Side-chain replacements in a nanobody designed against a DUF4325 protein

The target is a DUF4325 domain-containing protein from Gammaproteobacteria, and the sequence used may cover just one domain of it. The site spans the target's N-terminal strand and neighbouring helices, where hydrophobic side chains lie among charged and polar ones.

Target sequence: MINIVIAKDFSKTPFGRYTTDSPNSAERFRRDFLVPAFKSGEQDVVVDFRGIAYGIGSSFLEEAFGGLVRKEGLAKSRLKGRLVIKSDMPFYKEQIEKFIDIAEPEAS

Starting nanobody sequence: QLQLVESGGGLVQAGGSMRLSCAASGTDFPLYMGWHRQAPGKQRELVAKIILAYPDYDDSVKGRFTISRDNTKNTVYLQMNSLKVEDTAVYYCAARRDSYEEDLYWGQGTQVTVSS

Structure prediction before any mutation:
């Protein structure tokens, strides 16, 4: 099990889609945390949202997690079987699951 | 049990370069790997860390030091360029298996001495 605590390991204030928006952007989180974690083996990947200062917008969640399918080409079944969301608010888990479900690979 | 073995320290002149290595054994994939240093009479301080693929640096070494890791060897490296006398310290490798662990595992340290 790979446990990522966003507020401890990445930022208490993640925001924005792209590295041009913020050093604490969804693109950077996807590239530096999510992709390496999913590619390290077949372990579950826990992403823990507790401790974030101001919450996380839906554009961040879509770029970070939907981007695993759209930009990184990870299979939805592989993500759903391994991704575990921990948060005080069920809203984040629900949005992440929806963004993964609706995502389609870019550039076929 | 997680064990850390450092190598690469020694004596170097100011302006020079040195590469430290730290091999981890006893776990397949430490989440956190990093370097701390302790100068005589000072507290141990973070120099650089890498979490998965995400590096972070103390301001005093940005642009001069580069941390990297090789996951096939479970090894972290610290490339130190443009060394200054102020960089003289014992350098300790540190690791943590995951974010819920509170304590770091430590190597025994390697001396880096920068002469003027």
């Amino acid at each position: 099990m790979i446990n990522i605590v966003i507020a401890k390991d990445f930022s208490k204030t993640p925001f924005g889609r792209y590295t041009t928006d913020s050093p604490n952007s969804a693109e950077r989180f996807r590239r530096d945390f999510l992709v390496p974690a999913f590619k390290s083996g077949e372990q579950d990947v826990v992403v823990d949202f507790r401790g974030i200062a101001y919450g996380i917008g839906s554009s961040f969640l879509e770029e970070a997690f939907g981007g695993l399918v759209r930009k990184e080409g990870l299979a939805k079944s592989r993500l759903k079987g391994r991704l575990v969301i921990k948060s005080d608010m069920p809203f984040y888990k629900e949005q992440i699951e929806k963004f993964i479900d609706i995502a389609e690979p870019e550039a076929s | 049990q997680l064990q850390l073995v450092e190598s690469g320290g020694g004596l170097v002149q100011a302006g020079g370069s040195m590469r430290l290595s730290c091999a981890a054994s006893g776990t397949d994939f430490p989440l956190y790997m990093g370097w701390h240093r302790q100068a005589p009479g000072k507290q141990r301080e973070l120099v650089a860390k890498i979490i998965l693929a995400y590096p972070d640096y103390d301001d005093s070494v940005k642009g001069r030091f580069t941390i990297s890791r090789d996951n096939t060897k479970n090894t972290v490296y610290l490339q130190m360029n443009s060394l200054k006398v102020e960089d003289t310290a014992v350098y300790y490798c540190a690791a943590r298996r995951d974010s819920y662990e509170e304590d770091l595992y430590w190597g025994q340290g390697t001396q880096v001495t920068v002469s003027s």

All structures and binding outcomes described here come from computational prediction, and none is measured. Numbering runs sequentially along each chain rather than following an antibody scheme, and residues belong to the binder unless assigned to the target.

In the starting model, CDR2 residues 51 to 54 gather around target F33, CDR3 residues 98 to 100 lie along the strand carrying target N3 and V5, and F29 in CDR1 rests against target S40. Each round modifies the best design so far, called the reference, and is compared with it.

Round 1. If we introduce F29A and L31V in CDR1, predicted binding holds roughly steady. Alanine gives up the contact between F29 and target S40. L31 only grazes target I2, N3 and D9, and valine still grazes the first two. Both positions appear peripheral enough to accept smaller side chains. The starting design remains the reference.

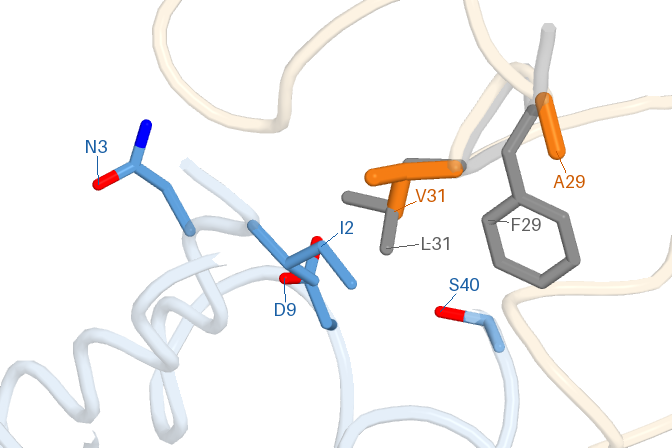
F29A and L31V near target I2, N3, D9 and S40, with old side chains in gray, new ones in orange and target residues in blue. In every panel, a dashed line is a polar contact in that particular model; the text follows the consensus of the predictions, so the two can differ.

Round 2. The predicted affinity conferred by P30V in CDR1 and I51V in CDR2 exceeds that of the reference. Position 30 has no lasting target contact with either residue, and V51 sits against target D9 and F33 as isoleucine does. The neighbouring L52, however, now also reaches target P36. Removing a proline or trimming a methyl group may let the loops settle better against the helix, but the two effects cannot be separated. Both replacements are carried forward.

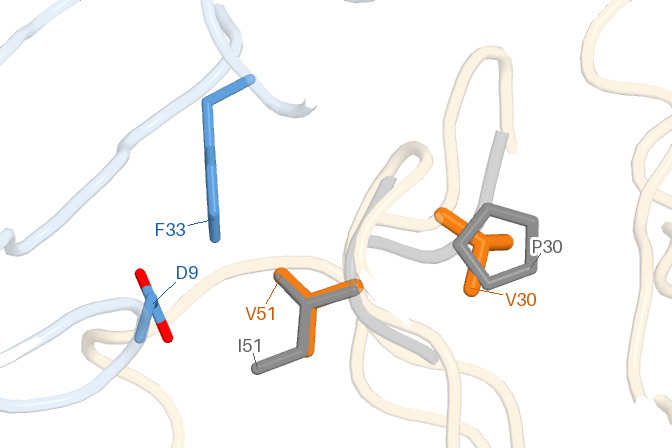
P30V and I51V, shown with target D9 and F33.

Round 3. Put simply, L52F in CDR2 with Y100D in CDR3 is predicted to make the nanobody hold the target far less tightly. In the reference, L52 nestles among target I4, F33, P36 and A37, while Y100 lies on target N3 and V5 and hydrogen-bonds to target D48. The variant cannot be placed reliably. Phenylalanine may crowd the hydrophobic patch, and aspartate would trade the ring for a negative charge near another carboxylate. Neither is kept.

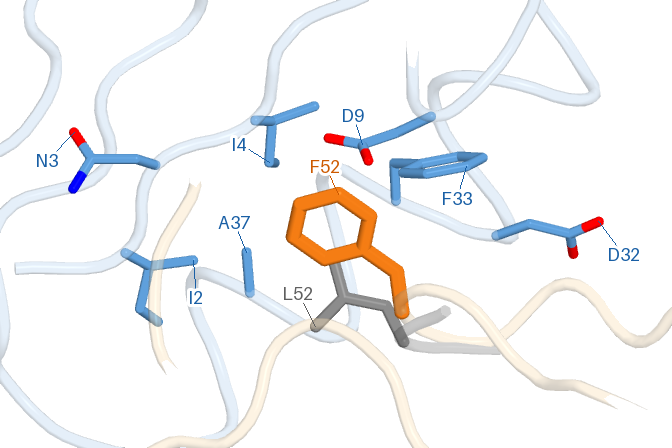
L52F overlaid on the reference pose, with target residues including I4, F33 and A37.

Round 4. For this binder, V51W in CDR2 with D98Q in CDR3 greatly hinders predicted binding. V51 normally meets target D9 and F33, and D98 hydrogen-bonds to target N3, but the variant has no well-defined binding mode. An indole may be too large for the space valine fills, and glutamine may overreach the position aspartate occupies. Either could be responsible, and the reference stands.

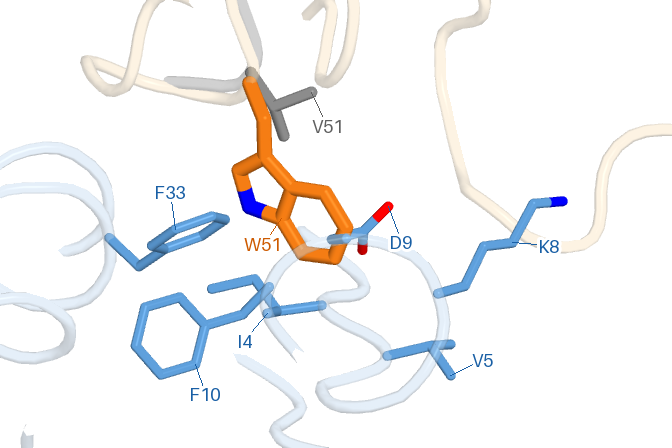
V51W overlaid on the reference pose, with target residues including I4, D9, F10 and F33.

Round 5. Binding is computed for D56T in CDR2, which helps it. Neither side chain makes a persistent contact with the target. Elsewhere, S99 comes to rest against target K8, R96 is no longer close to that like-charged lysine, and Y54 loses contact with target F10 and D32. These mixed shifts do not clearly explain the gain, which may arise indirectly from loop shape or overall charge. D56T joins the reference.

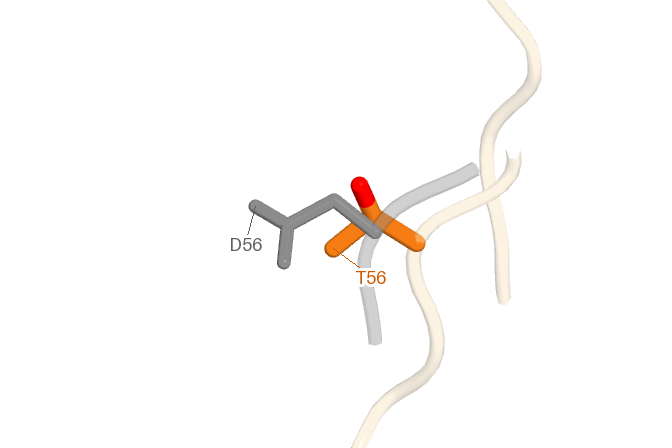
D56T, with no target residue near enough to be drawn.

Round 6. If we introduce D98R in CDR3, we see much looser predicted binding. The short aspartate lies against target N3 and hydrogen-bonds to it, whereas the arginine variant yields no dependable complex. Arginine is much longer and reverses the charge, and either feature could disturb the close approach of CDR3 to the target's strand. D98 is retained.

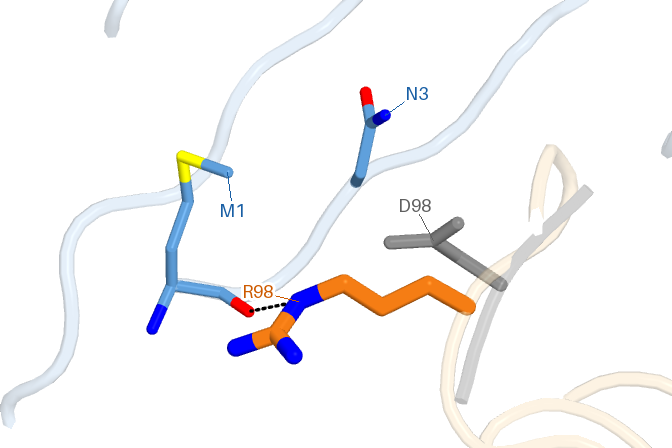
D98R beside target M1 and N3.

Round 7. The modelled affinity conferred by Y54S in CDR2 surpasses that of the reference. Tyrosine leans on target R28 and F33. Serine keeps the contact with the phenylalanine and forms a hydrogen bond to the arginine. A hydroxyl held close to the backbone seems to suit this charged margin of the hydrophobic patch better than a bulky ring does. Y54S is carried forward.

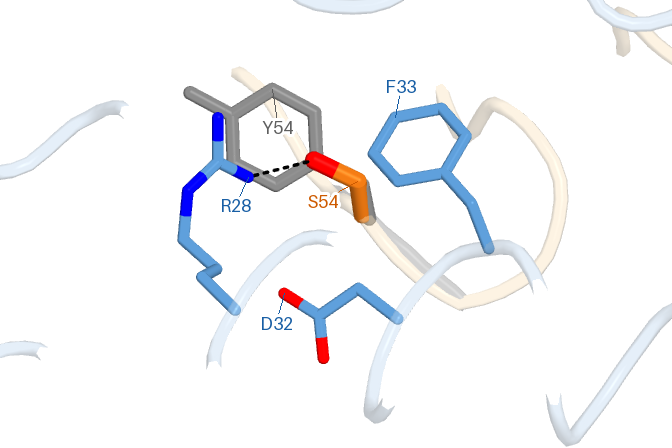
Y54S with target R28, D32 and F33.

Round 8. In short, F29S in CDR1 with D98Q in CDR3 is expected to loosen the nanobody's grip greatly. In the reference, F29 touches target I2 and S40, and D98 bonds to target N3. No trustworthy arrangement emerges for the variant. Suspicion falls on D98Q, which also appears in round 4, because a small residue at position 29 is tolerated in round 1. Glutamine is not tested alone, however, so this remains an inference. The pair is set aside.

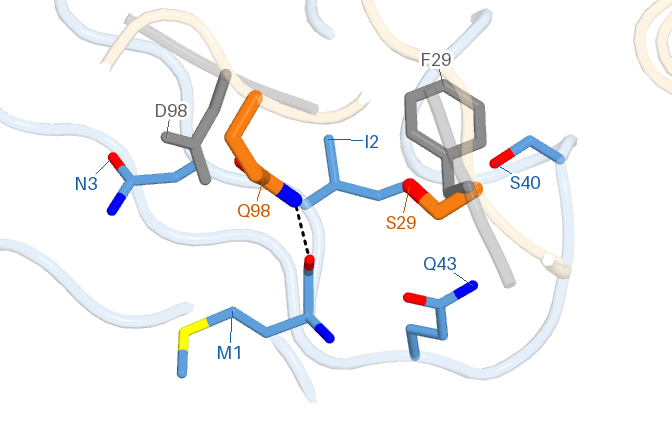
F29S and D98Q with target residues including I2, N3 and S40.

Round 9. For this binder, L31Y in CDR1 with V51I in CDR2 is about neutral for predicted binding. Where leucine only skims the surface, Y31 lies against target I2, N3, I4 and D9 and hydrogen-bonds to the last. I51 keeps the contacts with target D9 and F33. Meanwhile, S99 exchanges its packing against target K8 for a backbone hydrogen bond, and R96 again approaches that lysine. Charge repulsion or the restored isoleucine may offset what tyrosine adds, so a fuller interface need not be a better one. The reference is unchanged.

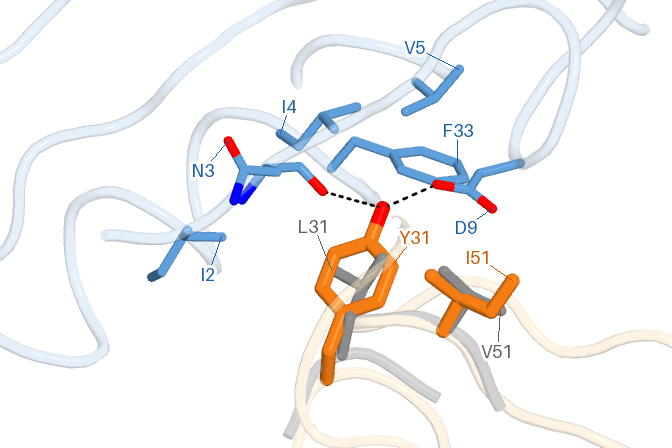
L31Y and V51I with target residues including I2, N3, I4, D9 and F33.

Round 10. Binding is modelled for Y100P in CDR3, which hurts it severely. The tyrosine ring covers target N3 and V5 and its hydroxyl can reach target D48, while the proline variant has no reliable position on the target. Proline offers neither that reach nor a hydrogen-bond donor, and it also constrains the backbone, so lost contacts and a distorted loop may both contribute. Y100 stays.

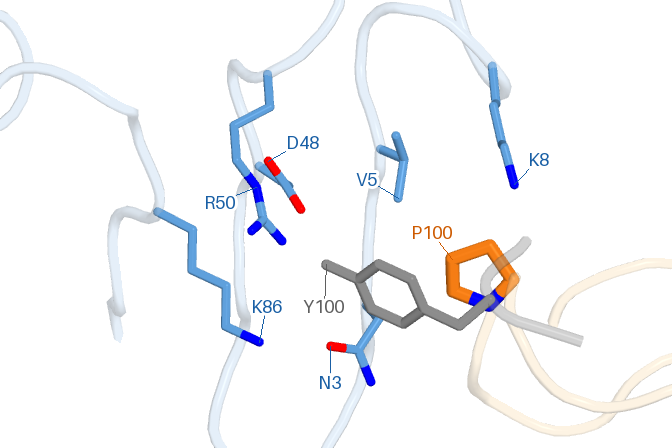
Y100P with target residues including N3, V5 and D48.

Round 11. If we introduce L31W in CDR1 and A53V in CDR2, predicted binding becomes far looser. L31 has only glancing contacts, but A53 fits against target D32 and P36, and its backbone hydrogen-bonds to that of target D32. The variant's placement is uncertain. A branched valine could push the backbones apart, although tryptophan could also be too large at a position that tolerates valine and tyrosine. Neither replacement is adopted.

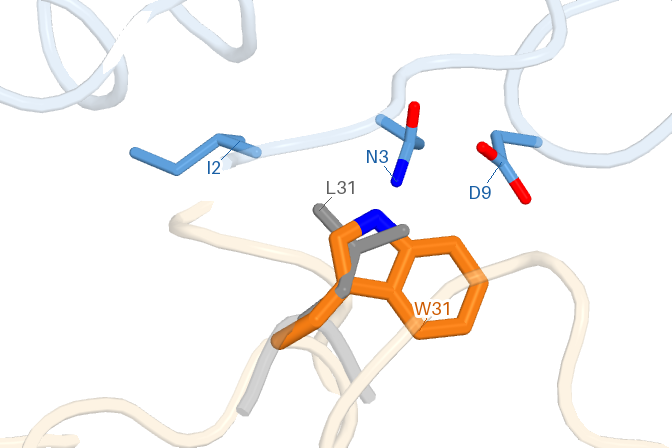
L31W near target I2, N3 and D9.

Round 12. The predicted affinity conferred by S54G in CDR2 trails far behind that of the reference. Glycine loses the hydrogen bond to target R28 and merely brushes target R28, D32 and F33. The changes spread, as L52 parts from target P36 and F29 from target S40. S99 gains hydrogen bonds to target N3 and K8 but stops packing against the lysine, which R96 again approaches. The serine probably helps to seat CDR2, whereas glycine removes that anchor and adds flexibility. S54 is kept.

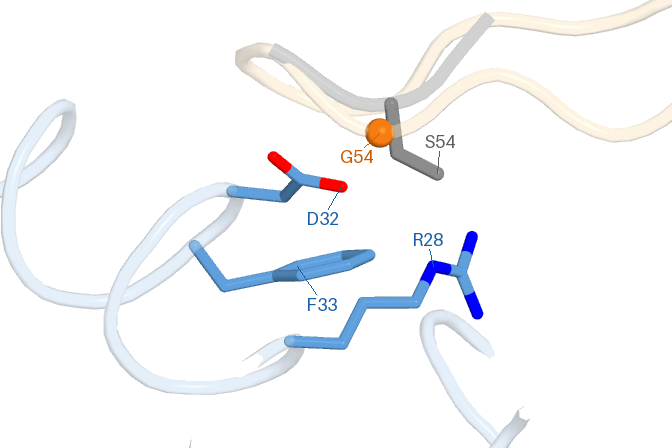
S54G with target R28, D32 and F33.

Round 13. Put simply, F29Y in CDR1 with S54G in CDR2 makes the nanobody bind much less tightly in the prediction. Unlike F29, which rests on target I2 and S40, Y29 only grazes the isoleucine. G54 again lacks the bond to target R28, and packing is lost between L52 and target P36 and between S99 and target K8. Glycine alone suffices for a large loss in round 12, so the tyrosine's own effect is unclear, beyond its failure to compensate. The reference stands.

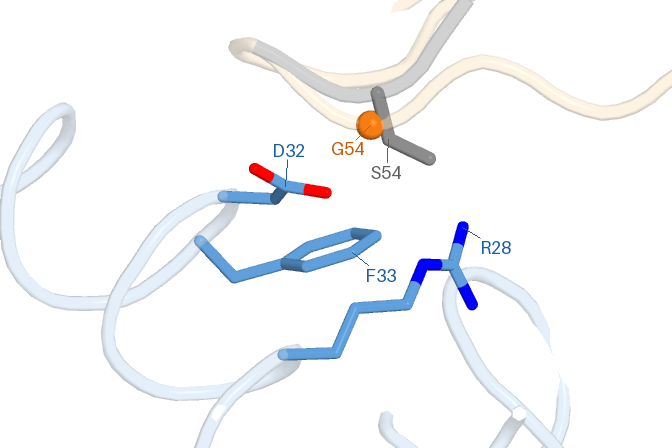
The S54G replacement of this pair, with target R28, D32 and F33.

Round 14. For this binder, D98N in CDR3 leaves computed binding about the same. Asparagine makes only slight contact with target N3 and lacks the hydrogen bond that aspartate forms there. Neither that bond nor the negative charge therefore seems essential. Set beside the arginine and glutamine variants, this suggests that a short side chain matters most at position 98. The reference keeps aspartate.

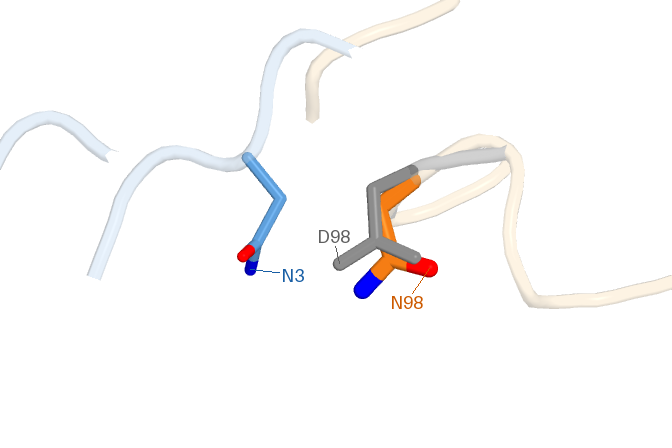
D98N beside target N3.

Round 15. Binding is predicted for D28E in CDR1 with Y100L in CDR3, which together weaken it greatly. Position 28 just skims target Q43 with either acid. L100 still meets target N3 but loses tyrosine's contact with target V5 and its hydrogen bond to target D48. Target K8 gains a bond from the S99 backbone but also has R96 nearby. The losses at position 100 are the likelier cause, in keeping with round 10, and suggest that a hydrophobic side chain alone is not enough there. Neither change is retained.

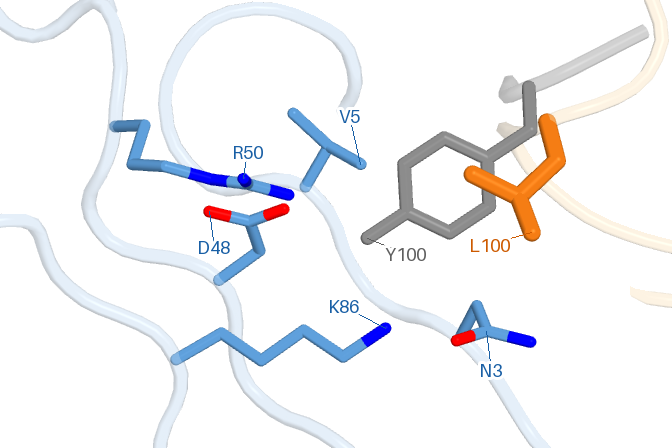
Y100L with target residues including N3, V5 and D48.

Round 16. If we introduce L52F alone in CDR2, the expected result is far looser binding. Leucine fits between target I4 on the strand and target F33, P36 and A37 on the helix, and with phenylalanine no convincing complex forms. This replacement is thus damaging even without the Y100D that accompanies it in round 3. Since both side chains are hydrophobic, the likely problem is the size and rigid shape of the ring. L52 stays.

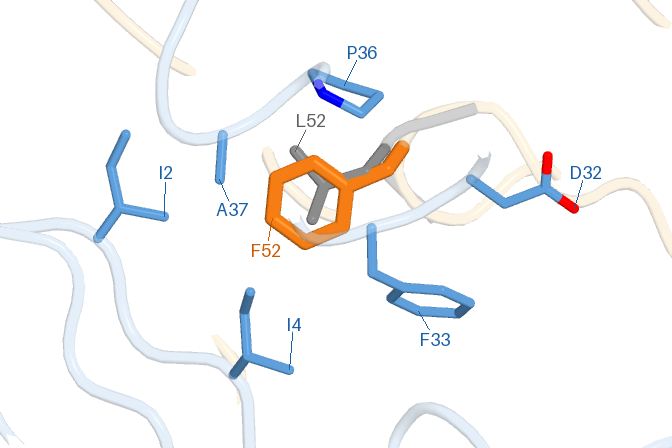
L52F with target residues including I4, F33, P36 and A37.

Round 17. The computed affinity conferred by D28S in CDR1 roughly equals that of the reference. Serine, like aspartate, has only marginal contact with Q43 in a target loop. The position probably faces mostly solvent, where losing a charge costs little. The replacement is not carried forward.

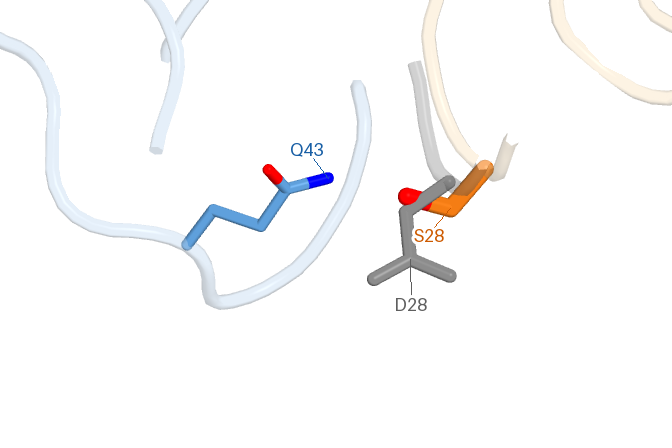
D28S near target Q43.

Round 18. In brief, L52R in CDR2 is predicted to make the nanobody hold on far more weakly. Leucine's partners, target I4, F33, P36 and A37, are all nonpolar, and the arginine variant finds no reliable seat. Arginine would bring extra length and a charge that is costly to bury. Together with L52F, this points to a snug hydrophobic recess. The reference is unchanged.

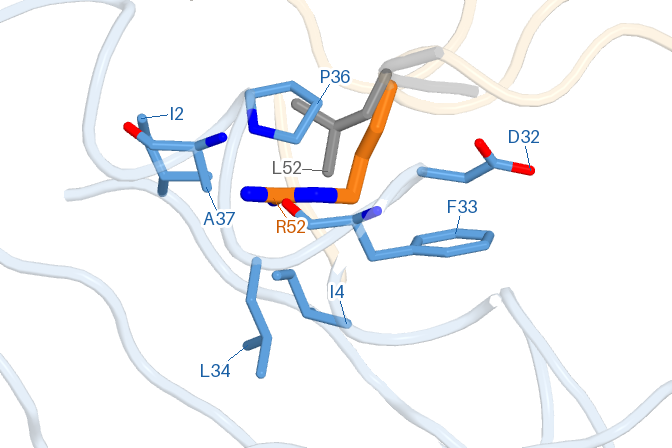
L52R overlaid on the reference pose, with target residues including I4, F33, P36 and A37.

The best design overall is the reference established in round 7, which carries P30V, I51V, Y54S and D56T. It is predicted to bind far better than the starting nanobody, and its interface is modelled with confidence.

Final sequence: QLQLVESGGGLVQAGGSMRLSCAASGTDFVLYMGWHRQAPGKQRELVAKIVLASPTYDDSVKGRFTISRDNTKNTVYLQMNSLKVEDTAVYYCAARRDSYEEDLYWGQGTQVTVSS

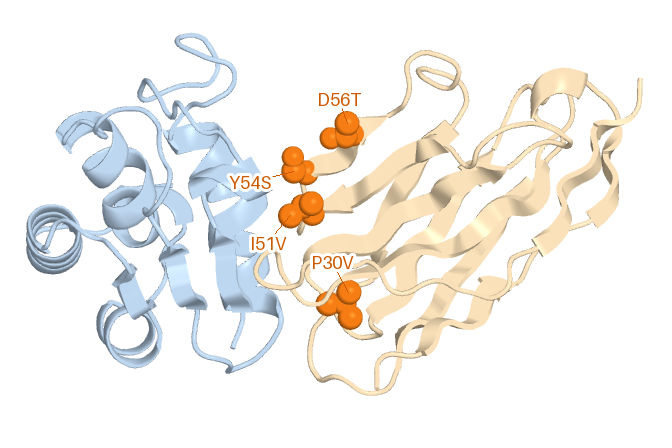
The final complex, with the target in pale blue, the binder in pale orange and the side chains that differ from the start as orange spheres.

The predictions favor a binder that holds this target through CDR2 and CDR3. In CDR2, they favor leucine at 52 for the recess formed by target I4, F33, P36 and A37, and serine at 54 to hydrogen-bond with target R28. A modest aliphatic residue at 51 and alanine at 53 complete that surface, although both are varied only in pairs. In CDR3, they favor a short aspartate or asparagine at 98 and tyrosine at 100, spanning target N3, V5 and D48. S99, which is never varied, contacts target V5 and K8 and bonds to target D9. Away from direct contact, threonine is preferred to aspartate at 56, and valine at 30 is favored jointly with V51, while CDR1 positions 28, 29 and 31 allow some variation. The predictions argue against aromatic or charged bulk at 52, glycine at 54, long side chains at 98 and loss of the tyrosine at 100, and less certainly against tryptophan at 31 or 51 and valine at 53.